Antibody Fv variants against Campylobacter concisus FliW

The binder covered a surface of the flagellar assembly factor FliW, from Campylobacter concisus, where helices, strands and loops brought aromatic and aliphatic side chains together with charged and polar ones. None of these binders was made or tested, and all structures and binding effects were predictions.

Target sequence: MIFSVKSPILGFEHIKTMELIELDKFFVKLASKDDETSFTMINPFALRSYEFDIPSYYEELMDIKESSQLRIYNIIVVALPLEKSTVNFVAPIVCNMDNMTLSQVVLDVTKYPQYGQAEMIENFIQK

Starting Fv: VH: QITLKESGPTLVKPTQTLTLTCTFSGFPSAPLDIEDSWIRQPPGKALEWLASIDNGNYKYNNPSLKSRLTVTKDTSKNQVVLTMTNMDPVDTATYYCAREIIGLFGLEYDFVWGQGTLVTVSS VL: DIQMTQSPSSLSTSVGDRVTITCRASQGINNNLAWYQQKPGKAPKLLIYAASNLQSGVASRFSGSGSGTDFTFTISSLQPEDVATYFCQQYLLYPLTFGQGTKLEIK

In silico complex, binder last:
């Protein structure tokens, strides 16, 4: 699935087109079509309760409506073992599946103090 | 311990809208990928998938039924709702809800079904 | 759409016999295949997932094999409580699709 980037991933503002590749139900790959850059991302809803309001700036950029079908993923920093990988919950990747647009949405951390920018996957494994 | 229970009308008239509710209990919350589905079985016939909704509210509908289907989710009530418009006698079936569960790294898998509810569409 | 074709449609055999049911997908589905048991008036119960993985709490006489397009479900020694209809299901692609079922009876 190929997307137009409307608000860039921080530090990668040159990337305008990305391909989303589903690896499994937890992990996906987001690959640039403009260079060799790629990101590994995780389905946050499989890890925790994850809810936020999308700021109106991003809704206007991506033409998000109440009826829009969205996919939400979070970029990870991959570690070994994979459970040590860290998830950025404060800057989700929002995909509008109706028009194939994508943005990194930066959340207001004062509104969402429960979300960290580098939380380990293992913190969500119940024992 | 884990339960799914379908509720709604058992008799509807042609052209009416069917609304079915599935209530879930006893499921662990995380780490699990969850997808909830509605599946029907006409008497003596094969199972037919209708619609699914994942834990991120992404929806899938059977294209053979087009826009007749709406699936919604209320996480606070642990409920998934199916709405099916313009009912016809051929839609007479037992309607099931089901939950697919996939554990982290694929370590667990289950697809748990409710008991089903027979919906008859008749004048 | 991926069509699932089961064989046989019905089977009558004796307690203690080996039962074999096959399922064929119209295109490759790797190992994305499940087997279900459905008793009269009851919901389907998952027996096997990923073509060959026995679900927790399911008797070891049930097994599955295959990959790609051709799959086999086996009951090594039929028990009286195994009287049911058995379905395969693919879960690779939407729409999710089911085999037509195999009705298993005891002579």
């Amino acid at each position: 699935m190929i997307f137009s980037v409307k608000s860039p991933i921080l530090g990668f503002e040159h990337i305008k087109t990305m391909e989303l590749i589903e690896l499994d139900k937890f992990f996906v790959k987001l690959a640039s079509k403009d260079d060799e850059t790629s990101f590994t991302m995780i389905n946050p809803f499989a890890l925790r309760s994850y809810e936020f309001d999308i700021p109106s700036y991003y809704e206007e950029l991506m033409d998000i409506k109440e009826s829009s079908q969205l996919r939400i993923y979070n970029i990870i920093v991959v570690a070994l073992p994979l459970e040590k990988s860290t998830v950025n919950f404060v800057a989700p990747i929002v995909c509008n599946m109706d028009n194939m647009t994508l943005s990194q949405v930066v959340l207001d951390v004062t509104k969402y103090p429960q979300y960290g920018q580098a939380e380990m996957i293992e913190n969500f494994i119940q024992k | 311990q884990i339960t799914l229970k379908e509720s709604g009308p058992t008799l509807v008239k042609p052209t009416q809208t069917l609304t079915l509710t599935c209530t879930f209990s006893g499921f662990p919350s995380a780490p699990l990928d969850i997808e909830d589905s509605w599946i029907r079985q006409p008497p003596g016939k094969a199972l037919e998938w209708l619609a699914s909704i994942d834990n991120g509210n992404y929806k899938y509908n059977n294209p053979s039924l087009k826009s007749r289907l709406t699936v919604t989710k209320d996480t606070s009530k642990n409920q998934v709702v199916l709405t099916m418009t313009n009912m016809d006698p051929v839609d007479t079936a037992t309607y099931y809800c089901a939950r697919e569960i996939i554990g982290l790294f694929g370590l667990e898998y289950d697809f748990v079904w409710g008991q089903g509810t027979l919906v008859t569409v008749s004048s | 759409d991926i069509q699932m074709t089961q064989s046989p449609s019905s089977l009558s055999t004796s307690v203690g016999d080996r039962v074999t049911i096959t399922c064929r997908a119209s295109q490759g589905i790797n190992n994305n295949l499940a087997w279900y048991q459905q008793k009269p008036g009851k919901a389907p119960k998952l027996l096997i997932y990923a073509a060959s993985n026995l679900q927790s709490g399911v008797a070891s006489r049930f097994s599955g094999s295959g990959s790609g397009t051709d799959f086999t479900f086996t009951i090594s020694s039929l028990q009286p409580e195994d009287v049911a209809t058995y379905f395969c299901q693919q879960y690779l692609l939407y729409p999710l699709t089911f085999g037509q079922g195999t009705k298993l009876e005891i002579k």

HC and LC mark the binder's heavy and light chains, each numbered sequentially rather than by an antibody scheme. Residues without a chain label belong to FliW. Each candidate was compared with the parent, the best design up to that point.

According to the structural model, HC L32F + HC N55L increased binding to the target. In CDR-H1, HC F32 kept the backbone hydrogen bond to A46. In CDR-H2, HC L55 gave up the asparagine's hydrogen bond to the F45 backbone but still lay against that residue. Leucine may have suited this aromatic neighbour better, though neither mutation was tried alone. Both were carried forward.

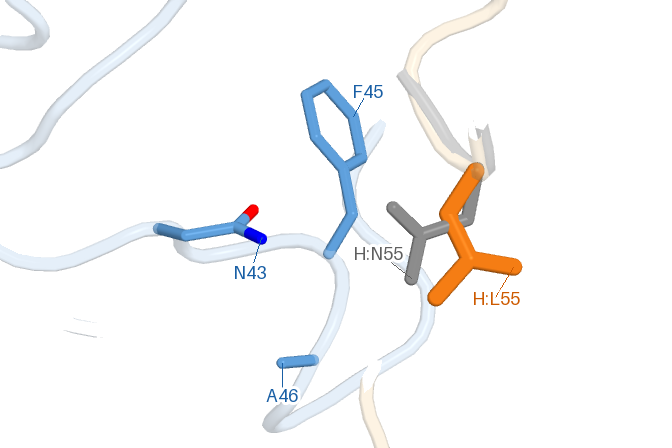
HC N55L is shown with the old side chain in gray, the new one in orange, and target N43, F45 and A46 in blue. Here and below, any dashes link polar atoms that lie close in one sampled model; the text follows the consensus of the predictions, so the two can differ.

HC K59I was predicted to weaken binding. This CDR-H2 position kept its backbone hydrogen bond to Q69, and isoleucine added packing there. Elsewhere, HC E35 gained a salt bridge to K25 while HC D33 left F26. These mixed changes did not explain the decline.

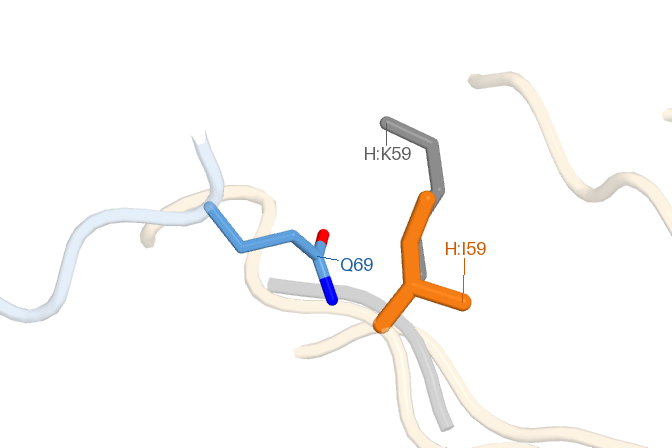
HC K59I is shown beside target Q69.

With HC Y58E, predicted binding weakened sharply. The CDR-H2 tyrosine had rested against Q69, R71 and M97, whereas the mutant could not be placed reliably on the target. Glutamate might in principle pair with R71, but it probably could not replace the ring's broad packing surface.

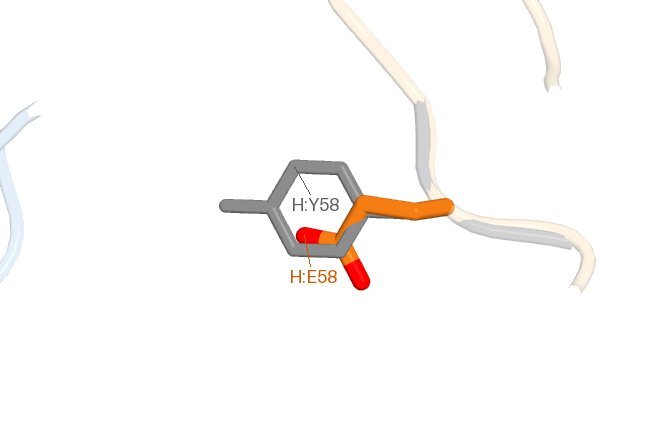
HC Y58E is shown with the old binder laid onto the new pose and no target residue near enough to draw.

According to the model, HC I102L + LC Y94N increased binding. In CDR-H3, isoleucine had touched only K25, and leucine reached F26 as well. In CDR-L3, asparagine grazed K25 where tyrosine had made no consistent contact. HC E35 and HC E100 both formed salt bridges to K25, and LC L92 met D24, although HC D33 left K25 and HC Y60 lost its hydrogen bond to R71. The pair may have let acidic groups settle around the lysine. This candidate became the parent.

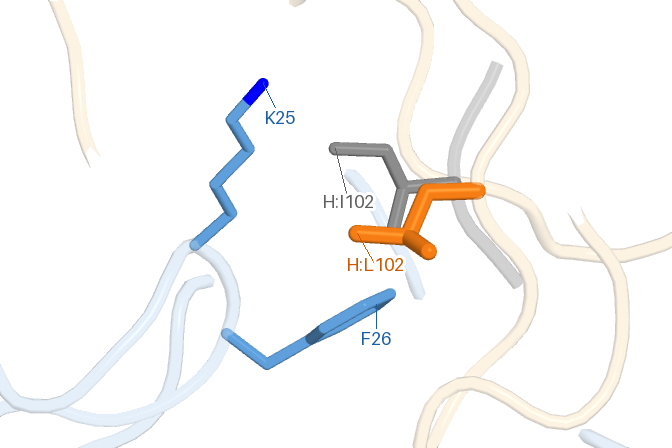
HC I102L is shown with target K25 and F26.

HC K59T + LC L92W weakened predicted binding greatly. Threonine kept the backbone hydrogen bond to Q69 and added another bond to that residue. In CDR-L3, tryptophan traded leucine's packing against D24 for glancing contact with L23, D24 and K25, and the HC E35 salt bridge to K25 disappeared. The bulky ring may have fitted this loop poorly, but the two effects were not separated.

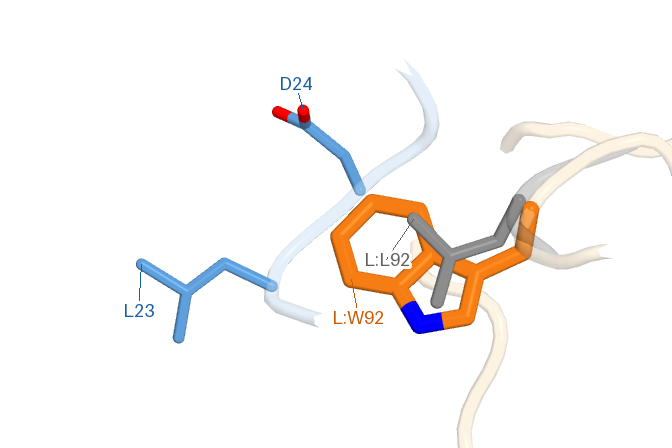
LC L92W is shown with target L23 and D24.

With HC E100D, computed binding held about steady. The shorter CDR-H3 acid still paired with K25, suggesting that either length could serve. HC E35 lost its own bridge, while HC D33 returned to K25 and HC Y60 to R71. The parent kept its glutamate.

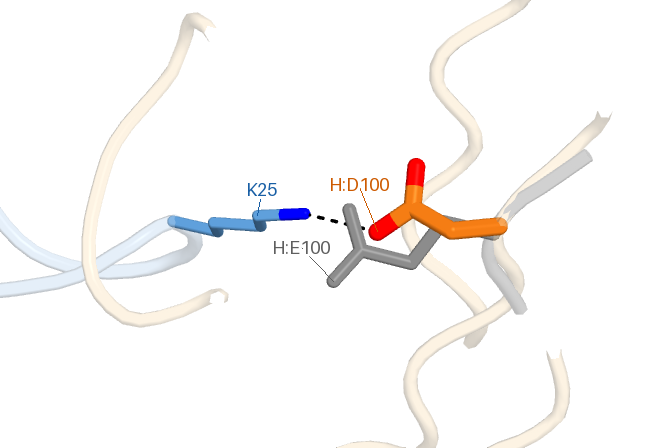
HC E100D is shown beside target K25.

In the structural model, HC Y58W decreased binding. Tryptophan covered Q69, R71 and M97 as tyrosine had, and R71 gained a salt bridge from HC D54 and a hydrogen bond from HC Y60. However, the HC K59 backbone lost its bond to Q69, so the larger ring may have displaced the neighbouring main chain.

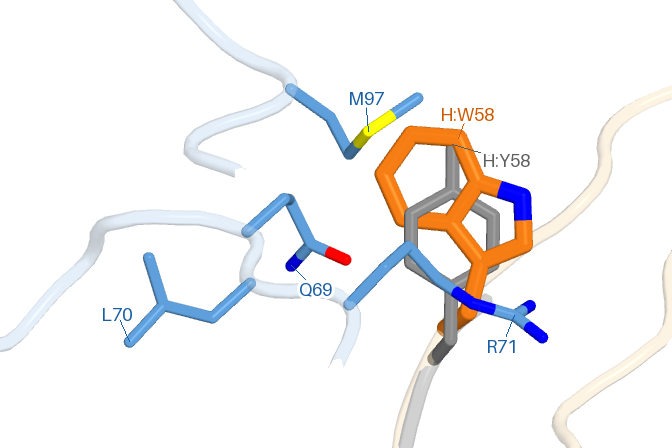
HC Y58W is shown among target Q69, L70, R71 and M97.

HC K59H + LC L92Y was predicted to weaken binding severely. Histidine retained the backbone bond to Q69 and added packing and hydrogen bonding there. Tyrosine only skimmed L23, D24 and K25 where leucine had sat against D24. LC L93 also came away from E22 and D24, and HC E35 from K25. This was consistent with an aromatic ring disturbing the light-chain contacts, though histidine could also have contributed.

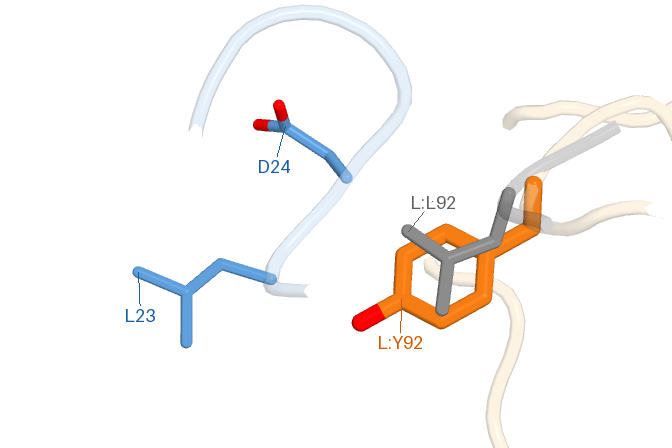
LC L92Y is shown with target L23 and D24.

With HC P31I + HC K59H, modelled binding fell steeply. The CDR-H1 proline had lain against F124 and I125, whereas isoleucine met L47, R48 and F124. Histidine again added contacts with Q69, while HC D33 lost F26 and LC L93 lost E22. Removing proline's backbone constraint may have shifted the loop, but this candidate alone could not apportion the loss.

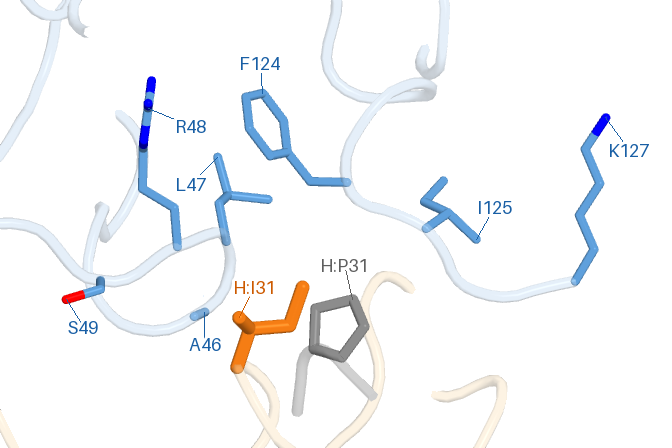
HC P31I is shown with target residues including L47, R48, F124 and I125.

According to the model, HC P31I alone decreased binding. Isoleucine touched Q126 in place of F124 and I125. HC L104 also lost I125, although HC F105 picked up I121 and I125. Proline's compact, rigid ring appeared to suit this patch better. The drop was smaller than with the preceding pair, suggesting that HC K59H had carried its own cost there.

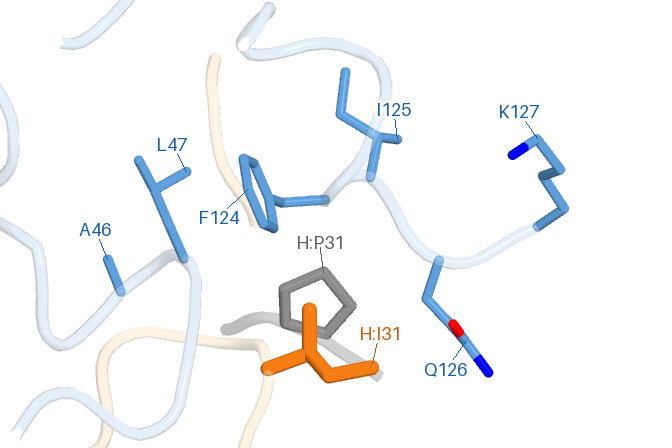
HC P31I is shown with target residues including F124, I125 and Q126.

HC Y58R weakened predicted binding by a wide margin. Arginine lay along R71 and hydrogen-bonded to Y73, but gave up the tyrosine's contacts with Q69 and M97. The HC K59 backbone bond to Q69 went too. Lost packing and a positive charge beside R71 were both plausible causes.

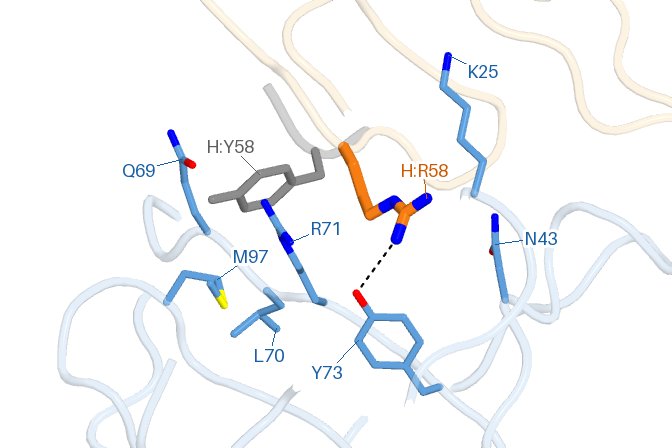
HC Y58R is shown with target residues including Q69, R71, Y73 and M97.

With HC Y58H + HC E100Y, computed binding weakened. Histidine kept R71 but moved from Q69 and M97 to I72 and Y73, bonding to the I72 backbone. HC Y100 found no lasting contact to replace the K25 salt bridge. HC L55 lost F45, HC K59 lost Q69 and HC L102 lost F26, and new packing by HC F32 apparently did not compensate. Either mutation could have been responsible.

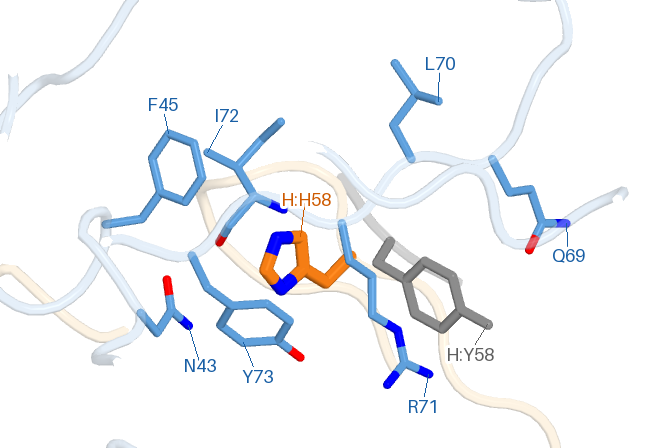
HC Y58H is shown with target residues including Q69, R71, I72 and Y73.

According to the structural model, HC L102I decreased binding. This restored the starting residue while keeping LC N94, so it supported a benefit from leucine itself. Both isomers contacted K25 and F26 here, although LC L93 lost D24. Isoleucine's branch near the backbone may have fitted less comfortably, but the contacts gave no clear answer.

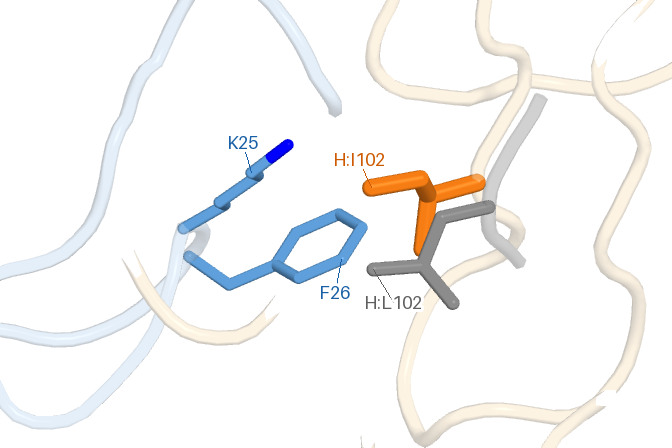
HC L102I is shown with target K25 and F26.

HC L104V + HC F105H was predicted to weaken binding greatly. In CDR-H3, valine kept leucine's contacts with F26 and I125 and added L47. Histidine kept phenylalanine's F27 and L82 but exchanged E83 for F26 and I121. Meanwhile, HC D33 and HC L102 both lost F26. A smaller aliphatic group and a more polar ring probably matched this largely hydrophobic patch less well, though their individual effects remained unknown.

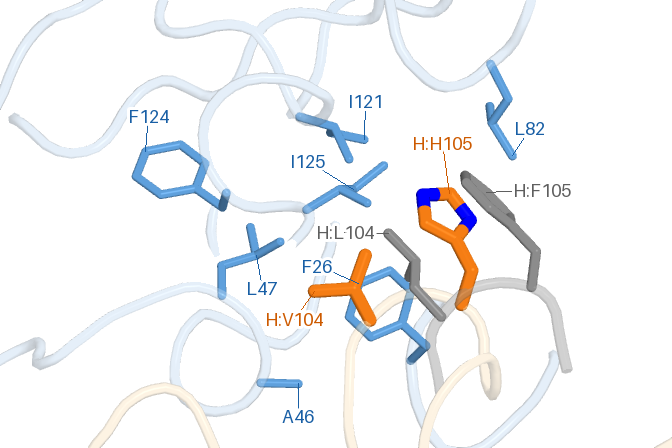
HC L104V + HC F105H is shown with target residues including F26, L47, L82, I121 and I125.

With HC D33N, predicted binding improved. The CDR-H1 residue stayed against F26 and gained a hydrogen bond to N43, which aspartate had made in the starting design but not in the parent. A neutral amide can both donate and accept hydrogen bonds, and may have been easier to bury beside F26 than a carboxylate. The mutation was carried forward.

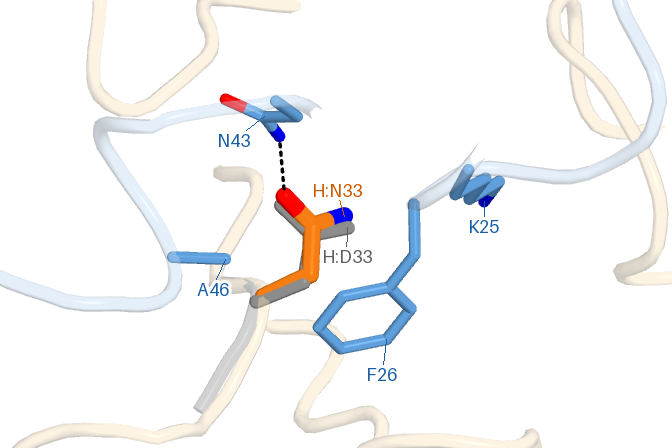
HC D33N is shown among target K25, F26, N43 and A46.

In the model, HC K59Y left binding essentially unaffected. The backbone bond to Q69 persisted, and the ring added packing against that residue. HC P31 shifted from I125 to Q126, which also bonded to the HC A30 backbone. The added contacts brought no clear benefit, and the parent kept lysine.

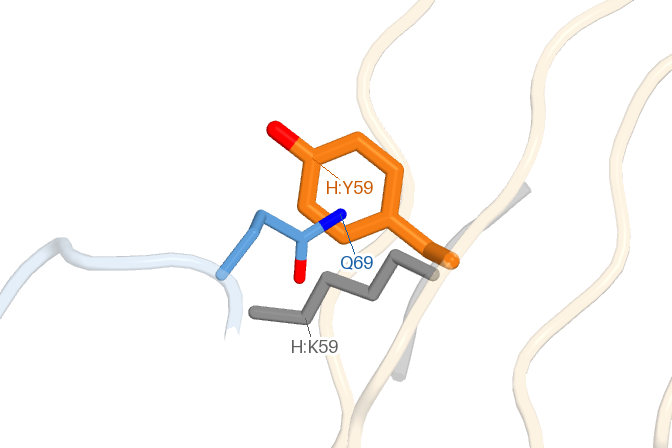
HC K59Y is shown beside target Q69.

LC L92W alone weakened computed binding. Tryptophan lost leucine's packing against D24 and only brushed L23 and K25. LC L93 also left D24, although LC Y91 gained a backbone hydrogen bond to K25. This supported a poor fit for the large ring, but the parent had changed since its pairing with HC K59T, so threonine's share of that loss remained uncertain.

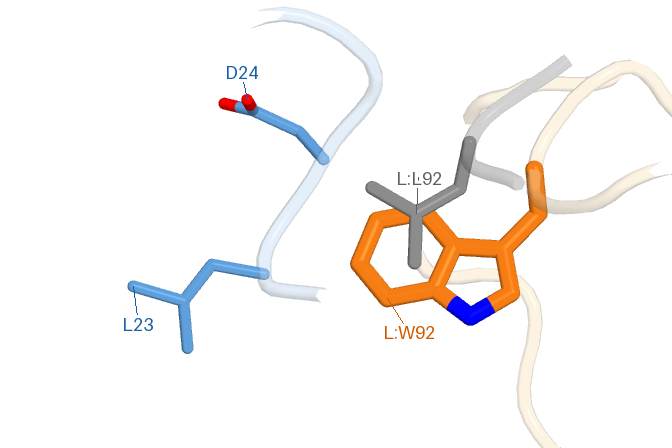
LC L92W is shown beside target L23 and D24.

With HC N33Y, predicted binding weakened. Tyrosine kept F26 and reached K25 but lacked the hydrogen bond to N43. HC E35 lost its salt bridge, HC P31 lost I125 and HC L55 lost F45, suggesting that the ring unsettled its surroundings.

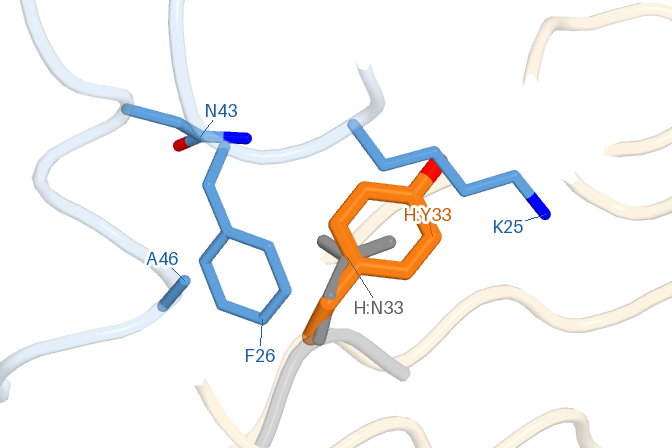
HC N33Y is shown among target K25, F26, N43 and A46.

The best design overall carried HC L32F + HC D33N + HC N55L + HC I102L + LC Y94N. It was predicted to bind far better than the start, and its interface was modelled with confidence.

Final Fv: VH: QITLKESGPTLVKPTQTLTLTCTFSGFPSAPFNIEDSWIRQPPGKALEWLASIDLGNYKYNNPSLKSRLTVTKDTSKNQVVLTMTNMDPVDTATYYCAREILGLFGLEYDFVWGQGTLVTVSS VL: DIQMTQSPSSLSTSVGDRVTITCRASQGINNNLAWYQQKPGKAPKLLIYAASNLQSGVASRFSGSGSGTDFTFTISSLQPEDVATYFCQQYLLNPLTFGQGTKLEIK

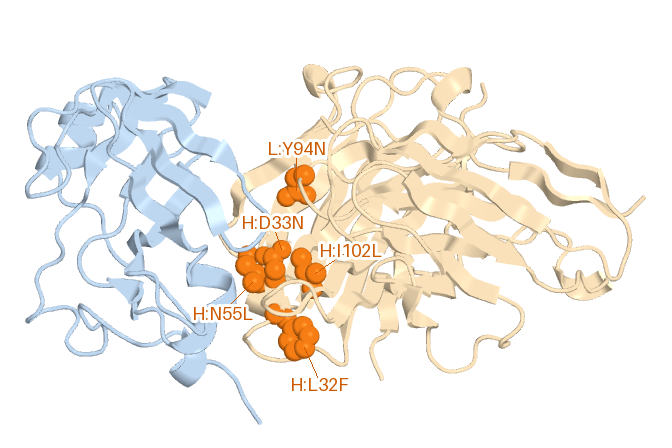
The whole final complex is shown with the target in pale blue, the binder in pale orange, and side chains differing from the start as orange spheres.

Against this surface, the predictions favored tyrosine at HC 58, spanning Q69, R71 and M97, next to an intact HC 59 backbone bond to Q69. They favored hydrophobic CDR-H3 side chains, with HC L102 on K25 and F26, and HC L104 and HC F105 together covering F26, F27, L82 and I125. A small neutral amide at HC 33 suited F26 and N43, proline at HC 31 suited F124 and I125, and leucine at LC 92 suited the loop at D24. The best design also paired K25 with acids at HC 35 and HC 100, the latter tolerating either length, and held F45 with HC L55 and A46 with the HC F32 backbone.

The predictions argued against charged residues or tryptophan at HC 58, large rings at HC 33 or LC 92, isoleucine at HC 31, HC 59 or HC 102, and a smaller, more polar pair at HC 104 and HC 105. Extra side-chain contact with Q69 from HC 59 never came with better predicted binding.